# A minibinder at the sheet edge of maize (+)-neomenthol dehydrogenase

The surface we want to cover belongs to (+)-neomenthol dehydrogenase from Zea mays. It has an exposed beta strand whose backbone is free to make hydrogen bonds, flanked by helices that offer largely nonpolar patches.

Here is the target: MIDAMIPLMKRSAYGARIVNVSSRLGRVNGRRNRIGDVSLRDRLLKDDCLSEQLIDEMITKFLEQAKQGTWSLNEWPQMYTDYSISKLAVNAYTRLMARRLSDRPEGQKIYINCFCPGWVKTAMTGWEGNVSAEEGADTGIWLALLPQETDTNGKFFAERCEISF

And here is our starting minibinder, 64 residues long: MIRIIEDKNLRFKIYYDEELDEMILTVYEKKGGKFLDIEIIFAFTNDKEVAKEIIKALKKYYNS

Predicted complex (target, then binder):
Amino acid sequence: MIDAMIPLMKRSAYGARIVNVSSRLGRVNGRRNRIGDVSLRDRLLKDDCLSEQLIDEMITKFLEQAKQGTWSLNEWPQMYTDYSISKLAVNAYTRLMARRLSDRPEGQKIYINCFCPGWVKTAMTGWEGNVSAEEGADTGIWLALLPQETDTNGKFFAERCEISF
Amino acid sequence: MIRIIEDKNLRFKIYYDEELDEMILTVYEKKGGKFLDIEIIFAFTNDKEVAKEIIKALKKYYNS
Repeated sequence: MIDAMIPLMKRSAYGARIVNVSSRLGRVNGRRNRIGDVSLRDRLLKDDCLSEQLIDEMITKFLEQAKQGTWSLNEWPQMYTDYSISKLAVNAYTRLMARRLSDRPEGQKIYINCFCPGWVKTAMTGWEGNVSAEEGADTGIWLALLPQETDTNGKFFAERCEISF
Repeated sequence: MIRIIEDKNLRFKIYYDEELDEMILTVYEKKGGKFLDIEIIFAFTNDKEVAKEIIKALKKYYNS
């Protein structure tokens, strides 16, 4: 996943707005779902510690433990663990890439944000969600259409409101 | 596999990116005879119903 993100970000010869679909399950230190390993959690939250290498380290560690059957909820998210880790990576990469690409010429600015659409009623969820597809798309559309003078970058949203990583 | 949908002022490109393992929706707004001075990209995992609503809303916004 992460190695593939870089070519996508370099495709634009002009500015871009990238809106990543993520999840509240991808919060590093969510109240009921979080990375249990305190050291990893703290490193992921600190901007000066966050790197592609740290994100790769997280993913590689989980995948190796999963292959060996040794992973535990003491280290990893308690709910939907592999999905949560994938969305953790999306959130972390949003922060990292927004910062990395912020030093671009006027007219070539790249804005990268992510959002949680909620538990959407789709064929994929077996129509069990409590949010319509229209409601689920709303925050993403709002992010895409923000006024040019808005300096929203590297942020995480739900229901048009900024939420913590 | 790439699907291109054109509306009067917009072009939508929908594809699965194997490197990202994601459904990607790219939106180009045509302005003054050329497409956007910025590119809008939505990266979606397994949620084509949300992608459909985004396309519908953008068509509505730009065709008003």

Every structure and every change in binding here comes from a computer prediction, and none from a measurement.

At the start, the binder's fourth strand pairs with the target's strand, with Glu39, Ile41 and Ala43 making backbone hydrogen bonds along the target from Gly15 to Val21. Between them, binder Ile40, Phe42 and Phe44 rest against nonpolar residues, while the binder's helix covers target Ala137, Ile141 and Leu145. Each mutant is built from, and compared with, the best design so far, which I call the template.

## The pairing strand and nearby loops

We begin by changing binder aspartate 37 to leucine, glutamate 39 to tyrosine and isoleucine 40 to tryptophan. The modelled interface deteriorates. In the template, Glu39 forms a salt bridge with target Arg11, and Ile40 sits against target Ala144. The mutant cannot be placed reliably, so lost charge and added bulk are only possible explanations.

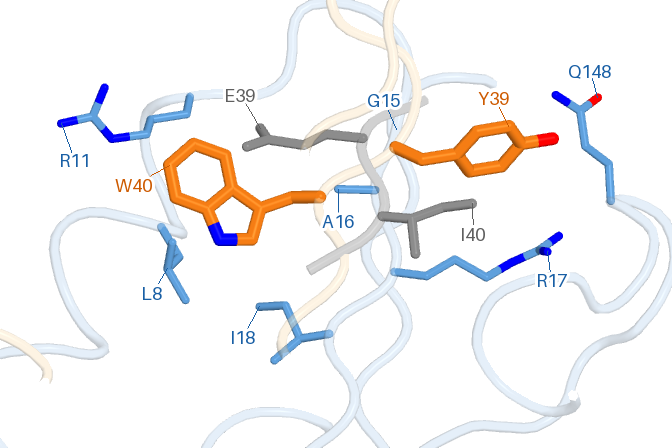
Isoleucine 40 to tryptophan and glutamate 39 to tyrosine, with old side chains in gray, new ones in orange, and target residues including Arg11, Gly15 and Arg17 in blue. Here and below, any dashes link polar atoms that lie close in one sampled model; the discussion ignores those that don't recur across predictions.

With glutamate 19 to arginine, the modelled interface stays about the same. This binder loop position gives up its contact with target Ala4, and binder Ile54 leaves target Ile141, suggesting that neither contact is decisive here. We keep the template.

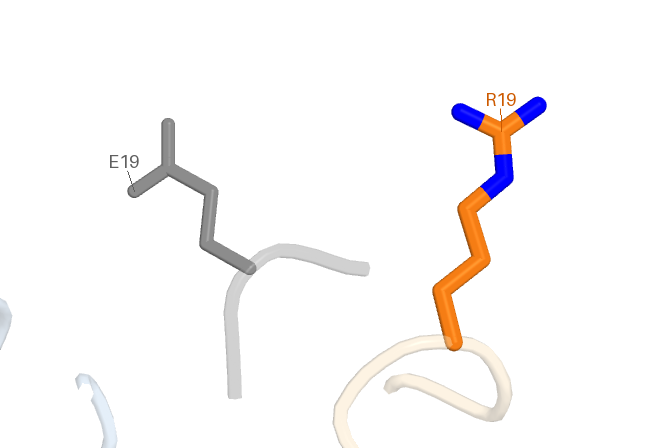
Glutamate 19 to arginine, with the old binder overlaid on the new pose and no target residue close enough to draw.

Now take isoleucine 38 to alanine. The modelled interface improves. In the loop before the pairing strand, the isoleucine only grazes target Tyr14 through Arg17 and Gln148; alanine brushes just Gly15 and Ala16. Farther along, binder Asp47 gains contact with target Thr122. Trimming a poorly packed side chain may let the binder settle better. This mutant becomes the template.

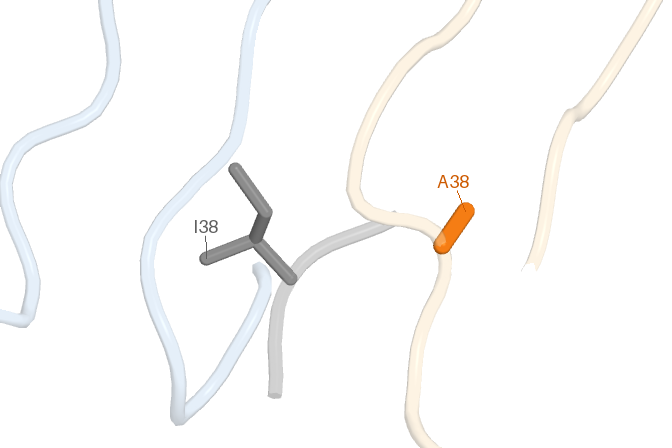
Isoleucine 38 to alanine, shown as an overlay on the new pose, with no target residue in drawing range.

Combine glutamate 22 to lysine, phenylalanine 44 to glutamine and alanine 57 to isoleucine, and the modelled interface deteriorates sharply. Beforehand, Phe44 lies against target Asn20, Val21 and Val90, Ala57 meets target Ile141, and Glu22 has no stable partner. Afterwards there is no trustworthy pose. Losing the nonpolar ring is a plausible cause, but the mutations cannot be separated here.

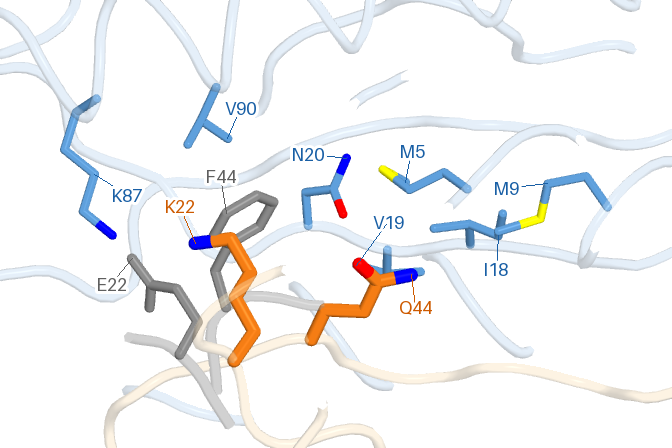
Phenylalanine 44 to glutamine and glutamate 22 to lysine, with target residues including Met5, Asn20 and Val90.

Glutamate 19 to methionine with leucine 20 to phenylalanine leaves the modelled interface essentially unchanged. The methionine touches target Ala4, as the glutamate does. The phenylalanine keeps target Met5 and trades Ala4 for Met1. More hydrophobic surface on this loop brings no evident benefit, and the template stands.

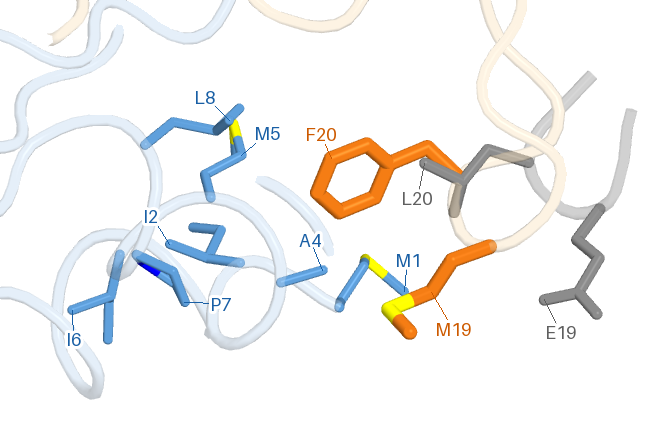
Leucine 20 to phenylalanine and glutamate 19 to methionine, near target Met1, Ala4 and Met5.

The next mutant carries tyrosine 15 to valine, glutamate 39 to arginine and alanine 43 to asparagine. The modelled interface improves. Arg39 keeps the backbone pairing with target Arg17, and now lies against target Tyr14 and hydrogen bonds to its backbone. Asn43 keeps the pairing with target Val19 and Val21 and adds a hydrogen bond to target Asn20, a natural partner for an amide. Binder position 15 has no lasting contact either way.

The pose also shifts, taking binder Glu19 and Leu20 off target Ala4 and Met5. The new hydrogen bonds may explain the gain, though this mutant alone cannot assign credit. We carry all three mutations forward.

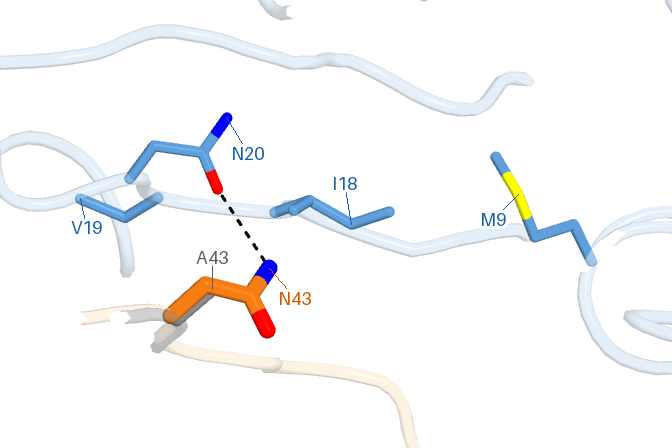
Alanine 43 to asparagine, with target Met9, Ile18, Val19 and Asn20.

## The helix and the strand beside it

When we change tyrosine 62 to phenylalanine, the modelled interface improves. Either ring, at the end of the binder's helix, only skims target Leu145, but binder Leu58 now reaches target Ala137. Removing the hydroxyl may help the helix sit on this nonpolar patch. Phe62 joins the template.

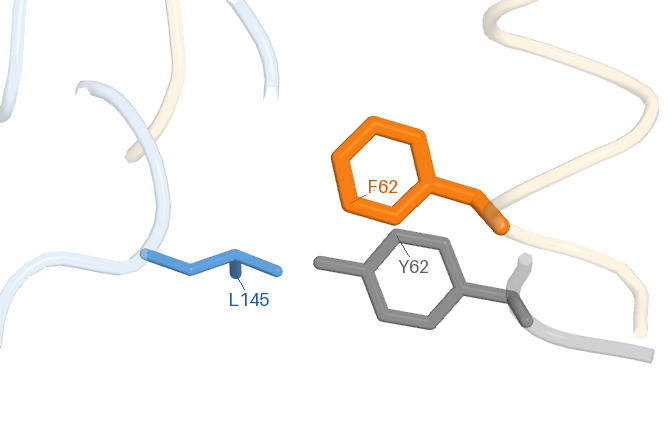
Tyrosine 62 to phenylalanine, overlaid on the new pose beside target Leu145.

With isoleucine 40 to methionine, isoleucine 41 to leucine and tyrosine 61 to histidine, the modelled interface deteriorates greatly. Position 40 still meets target Ala144, position 41 swaps target Met9 for Met5, and position 61 keeps target Leu145 but loses Ile141. As the binder moves, its Phe42 leaves target Gly140 and its Asn43 loses the hydrogen bond to target Asn20. The altered shapes seem to disturb the fit well beyond their own sites.

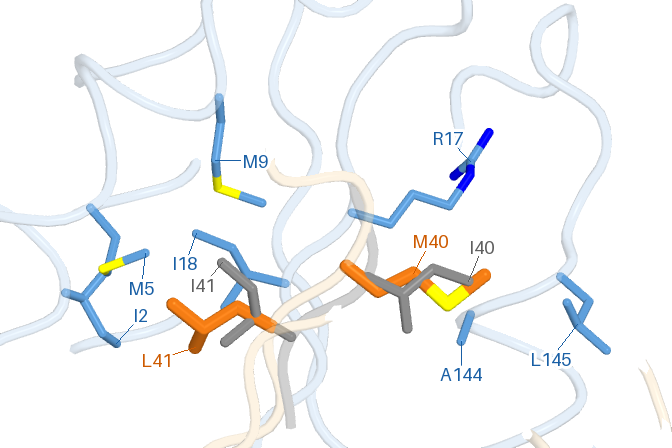
Isoleucine 41 to leucine and isoleucine 40 to methionine, with target residues including Met5, Met9, Ile18 and Ala144.

What about alanine 51 to methionine? The modelled interface deteriorates. Neither side chain at this helix position holds a target contact, yet the pose changes: binder Thr45 leaves target Val90, and binder Asn46 and Asp47 lose hydrogen bonds to target Ser86 and Tyr83. The larger residue may act indirectly, through the binder's own packing.

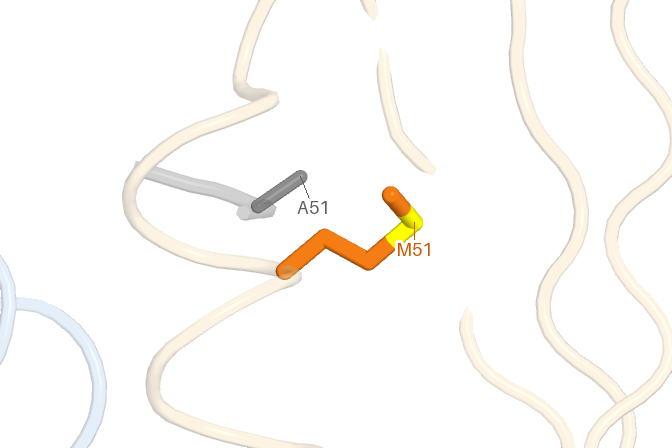
Alanine 51 to methionine, overlaid on the new pose, with no target residue near enough to show.

## Along the strand, from loop to helix

For asparagine 43 to aspartate plus threonine 45 to glutamine, the modelled interface deteriorates severely. Position 43 loses its hydrogen bonds to target Val19, Asn20 and Val21, and merely brushes target Ser86 and Lys87. Position 45 lets go of target Lys87 and Val90. Binder Asp37 now pairs with target Arg17, which binder Ile41 has left, so the strand appears to have slipped out of register. A charge may be hard to accommodate where the neutral amide fits.

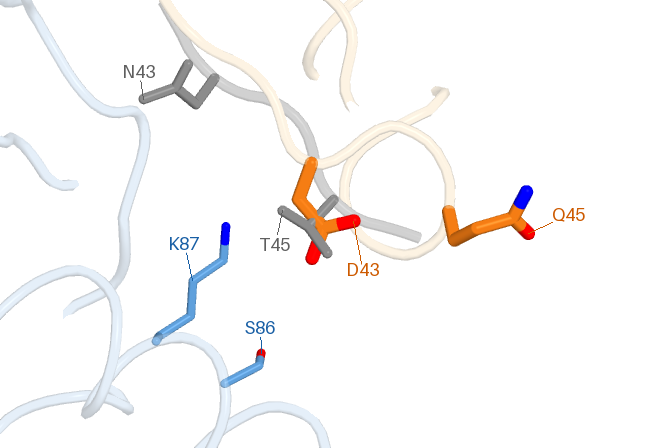
Asparagine 43 to aspartate and threonine 45 to glutamine, overlaid on the new pose with target Ser86 and Lys87.

Next come glutamate 22 to alanine, alanine 38 to leucine and threonine 45 to phenylalanine. The modelled interface deteriorates by a wide margin. Phe45 retains the contacts with target Lys87 and Val90 and adds Asn20. Position 38 loses only a faint touch on target Ser12 and Gly15, and position 22 has no regular partner before or after. These contacts do not explain so large a loss.

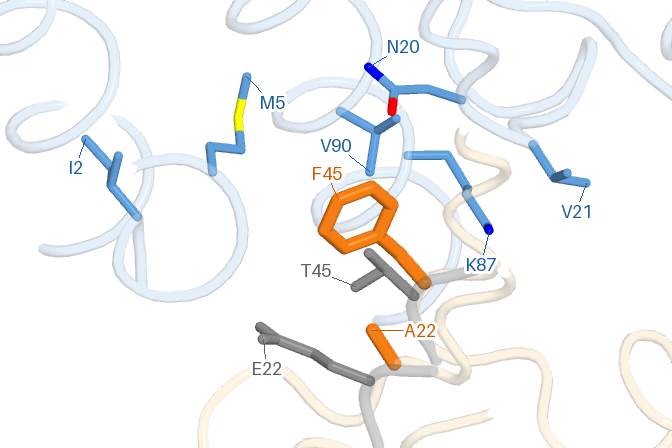
Threonine 45 to phenylalanine and glutamate 22 to alanine, with target residues including Asn20, Lys87 and Val90.

After glutamate 22 to phenylalanine, phenylalanine 44 to isoleucine and glutamate 53 to proline, the modelled interface holds roughly steady. Ile44 covers target Val21 as the ring does, and Phe22 finds no partner. Position 53 moves from target Thr122 to Ala133, Glu134 and Ala137, while binder Ile54 loses target Pro117 and Ala137. Gains and losses may cancel, and we keep the template.

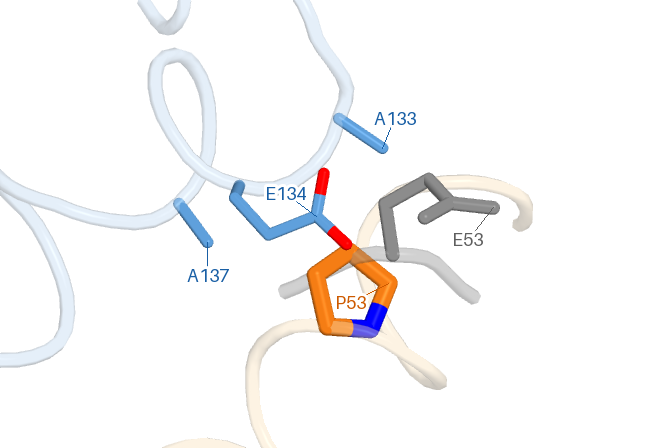
Glutamate 53 to proline, overlaid on the new pose with target Ala133, Glu134 and Ala137.

Now we change isoleucine 40 to tyrosine, phenylalanine 42 to lysine and asparagine 43 to leucine. The modelled interface deteriorates steeply. Phe42 fills a nonpolar site formed by target Val19, Gly140 and Ala144; the charged lysine makes only a backbone bond to Val19. Leu43 touches target Val21 but loses the asparagine's hydrogen bonds, and Tyr40 now pairs with target Arg17 and Val19. This looks like another change of register, with no single mutation shown to be responsible.

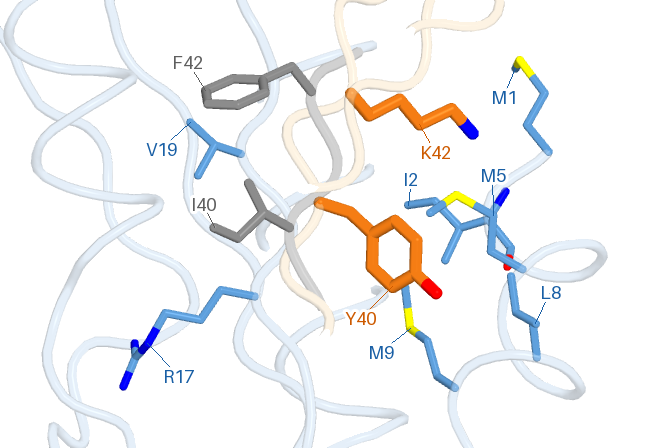
Phenylalanine 42 to lysine and isoleucine 40 to tyrosine, with target residues including Met5, Arg17 and Val19.

Aspartate 37 to tyrosine, on its own, makes the modelled interface deteriorate sharply. The loop aspartate lies against target Tyr14, whereas the tyrosine meets target Arg11. The binder shifts, parting its Arg39 from target Tyr14 and its Thr45 and Asn46 from target Val90 and Ser86. A bulky ring at one end of the strand apparently unsettles the other end too.

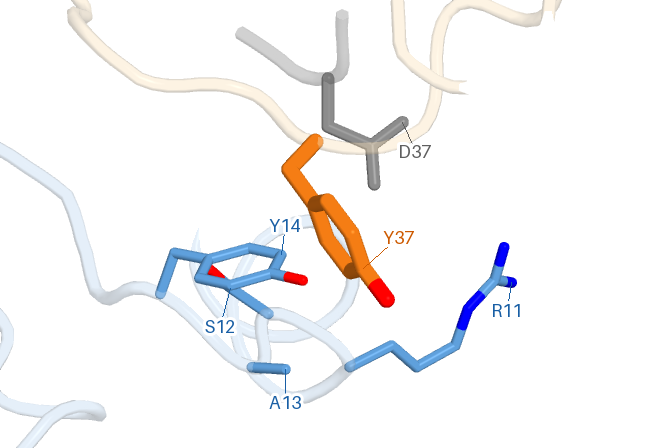
Aspartate 37 to tyrosine, with target Arg11, Ser12, Ala13 and Tyr14.

If we return asparagine 43 to alanine, the modelled interface deteriorates. The backbone pairing survives and alanine touches target Met5, but the hydrogen bond to target Asn20 is gone. In the shifted pose, binder Thr45 also loses target Lys87 and Val90. This isolates one mutation of the earlier trio and shows that the asparagine itself contributes in this template.

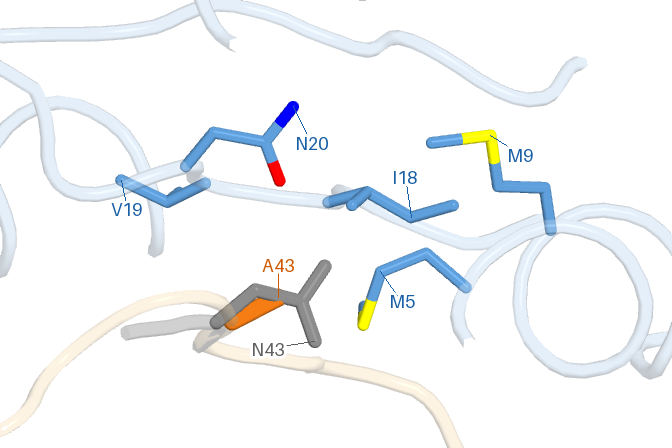
Asparagine 43 to alanine, with target residues including Met5, Val19 and Asn20.

Going larger, with asparagine 43 to tryptophan, the modelled interface also deteriorates. The ring spreads over target Ile2, Asn20 and Val90 with the backbone pairing intact. But the hydrogen bond to Asn20 disappears, and binder Arg39 comes off target Tyr14. Extra packing seems a poor substitute for a matched polar partner.

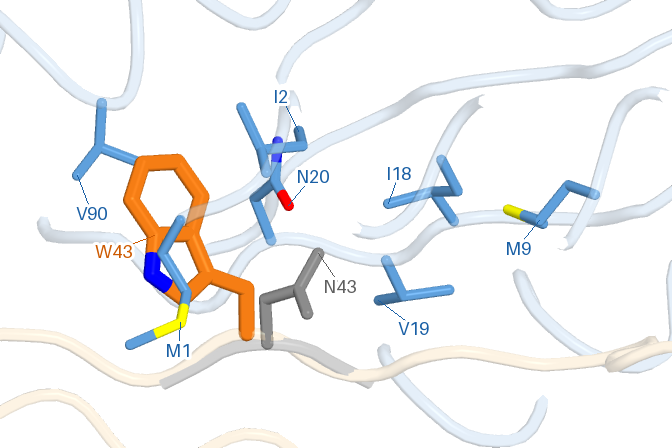
Asparagine 43 to tryptophan, with target residues including Ile2, Asn20 and Val90.

One position along, we try phenylalanine 44 to histidine, and the modelled interface deteriorates greatly. The side chain leaves target Val21 and only grazes target Tyr83, Ser86 and Lys87. The strand is displaced, with binder Ile41 losing target Arg17 and binder Phe42 losing target Val19. Since isoleucine is tolerated in one combination and glutamine appears in a much poorer one, I infer that hydrophobicity matters more here than having a ring.

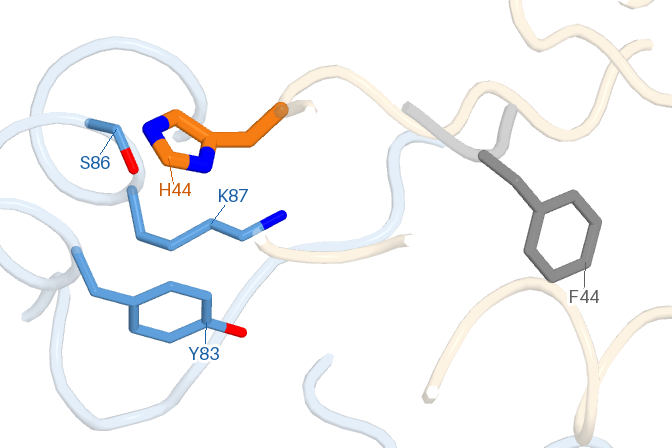
Phenylalanine 44 to histidine, overlaid on the new pose with target Tyr83, Ser86 and Lys87.

## The helix surface and the middle of the strand

Alanine 57 to serine leaves the modelled interface much as it is. Both small side chains rest on target Ala133 and Glu134, although binder Leu58 loses target Ala137. The site seems to accept a hydroxyl without profiting from it, so alanine stays.

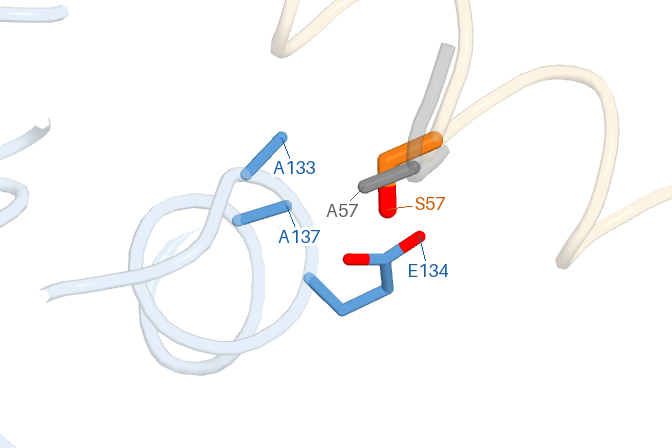
Alanine 57 to serine, with target Ala133, Glu134 and Ala137.

With isoleucine 41 to glutamine and lysine 59 to isoleucine, the modelled interface improves. Gln41 preserves the backbone bonds to target Arg17 and Val19 but gives up packing against target Met9 and Ile18. Helix position 59 has no consistent target contact in either form, and binder Arg39 no longer rests on target Tyr14. The contacts do not account for the gain, and neither mutation is tested alone. Both enter the template.

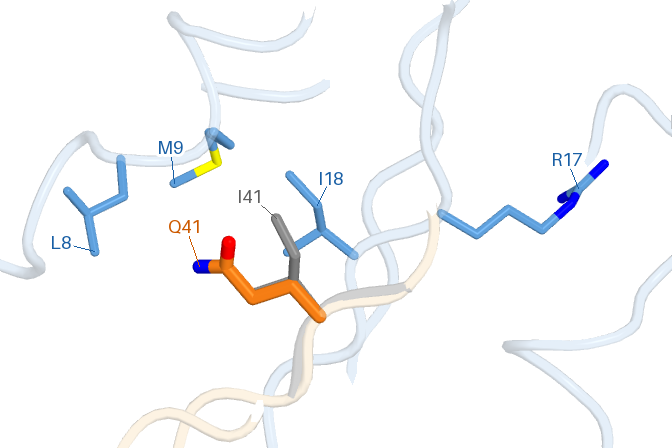
Isoleucine 41 to glutamine, with target Leu8, Met9, Arg17 and Ile18.

## The whole interface

That template is our best design overall: MIRIIEDKNLRFKIVYDEELDEMILTVYEKKGGKFLDARIQFNFTNDKEVAKEIIKALIKYFNS

It carries tyrosine 15 to valine, isoleucine 38 to alanine, glutamate 39 to arginine, isoleucine 41 to glutamine, alanine 43 to asparagine, lysine 59 to isoleucine and tyrosine 62 to phenylalanine. Its modelled interface is far better than the starting one, and is predicted with confidence.

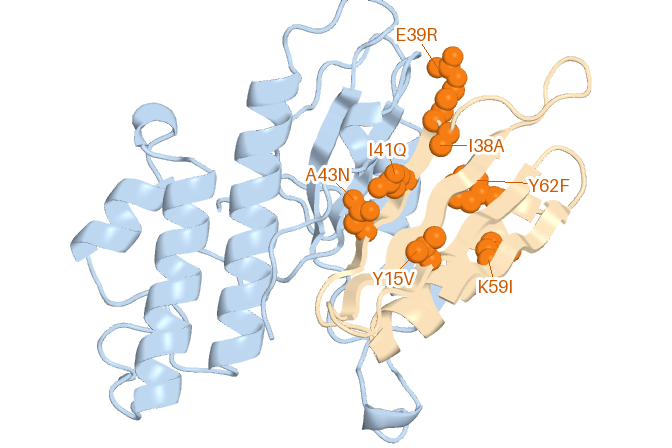
The final complex, with the target in pale blue, the binder in pale orange and side chains that differ from the start as orange spheres.

So what does this target want? The predictions favor a strand held in register, with binder positions 39, 41 and 43 pairing with target Arg17, Val19 and Val21. Between them, they favor nonpolar side chains: Ile40 on target Ala144, Phe42 among target Val19, Gly140 and Ala144, and phenylalanine or perhaps isoleucine at 44 on target Val21. At 43 they prefer asparagine, which can hydrogen bond to target Asn20.

Before the strand, they favor aspartate at 37, beside target Tyr14, and a small residue at 38. At its far end, polar Thr45, Asn46 and Asp47 engage target Lys87, Ser86 and Tyr83. The binder's helix supplies Ile54, Leu58, Tyr61 and Phe62 to cover the nonpolar patch at target Ala137, Ile141 and Leu145.

The predictions argue against bulky replacements at binder positions 37 and 51, a polar side chain at 44, and giving up the amide at 43. Less certainly, because the evidence comes from combined mutations, they also argue against a charge at 42 or 43.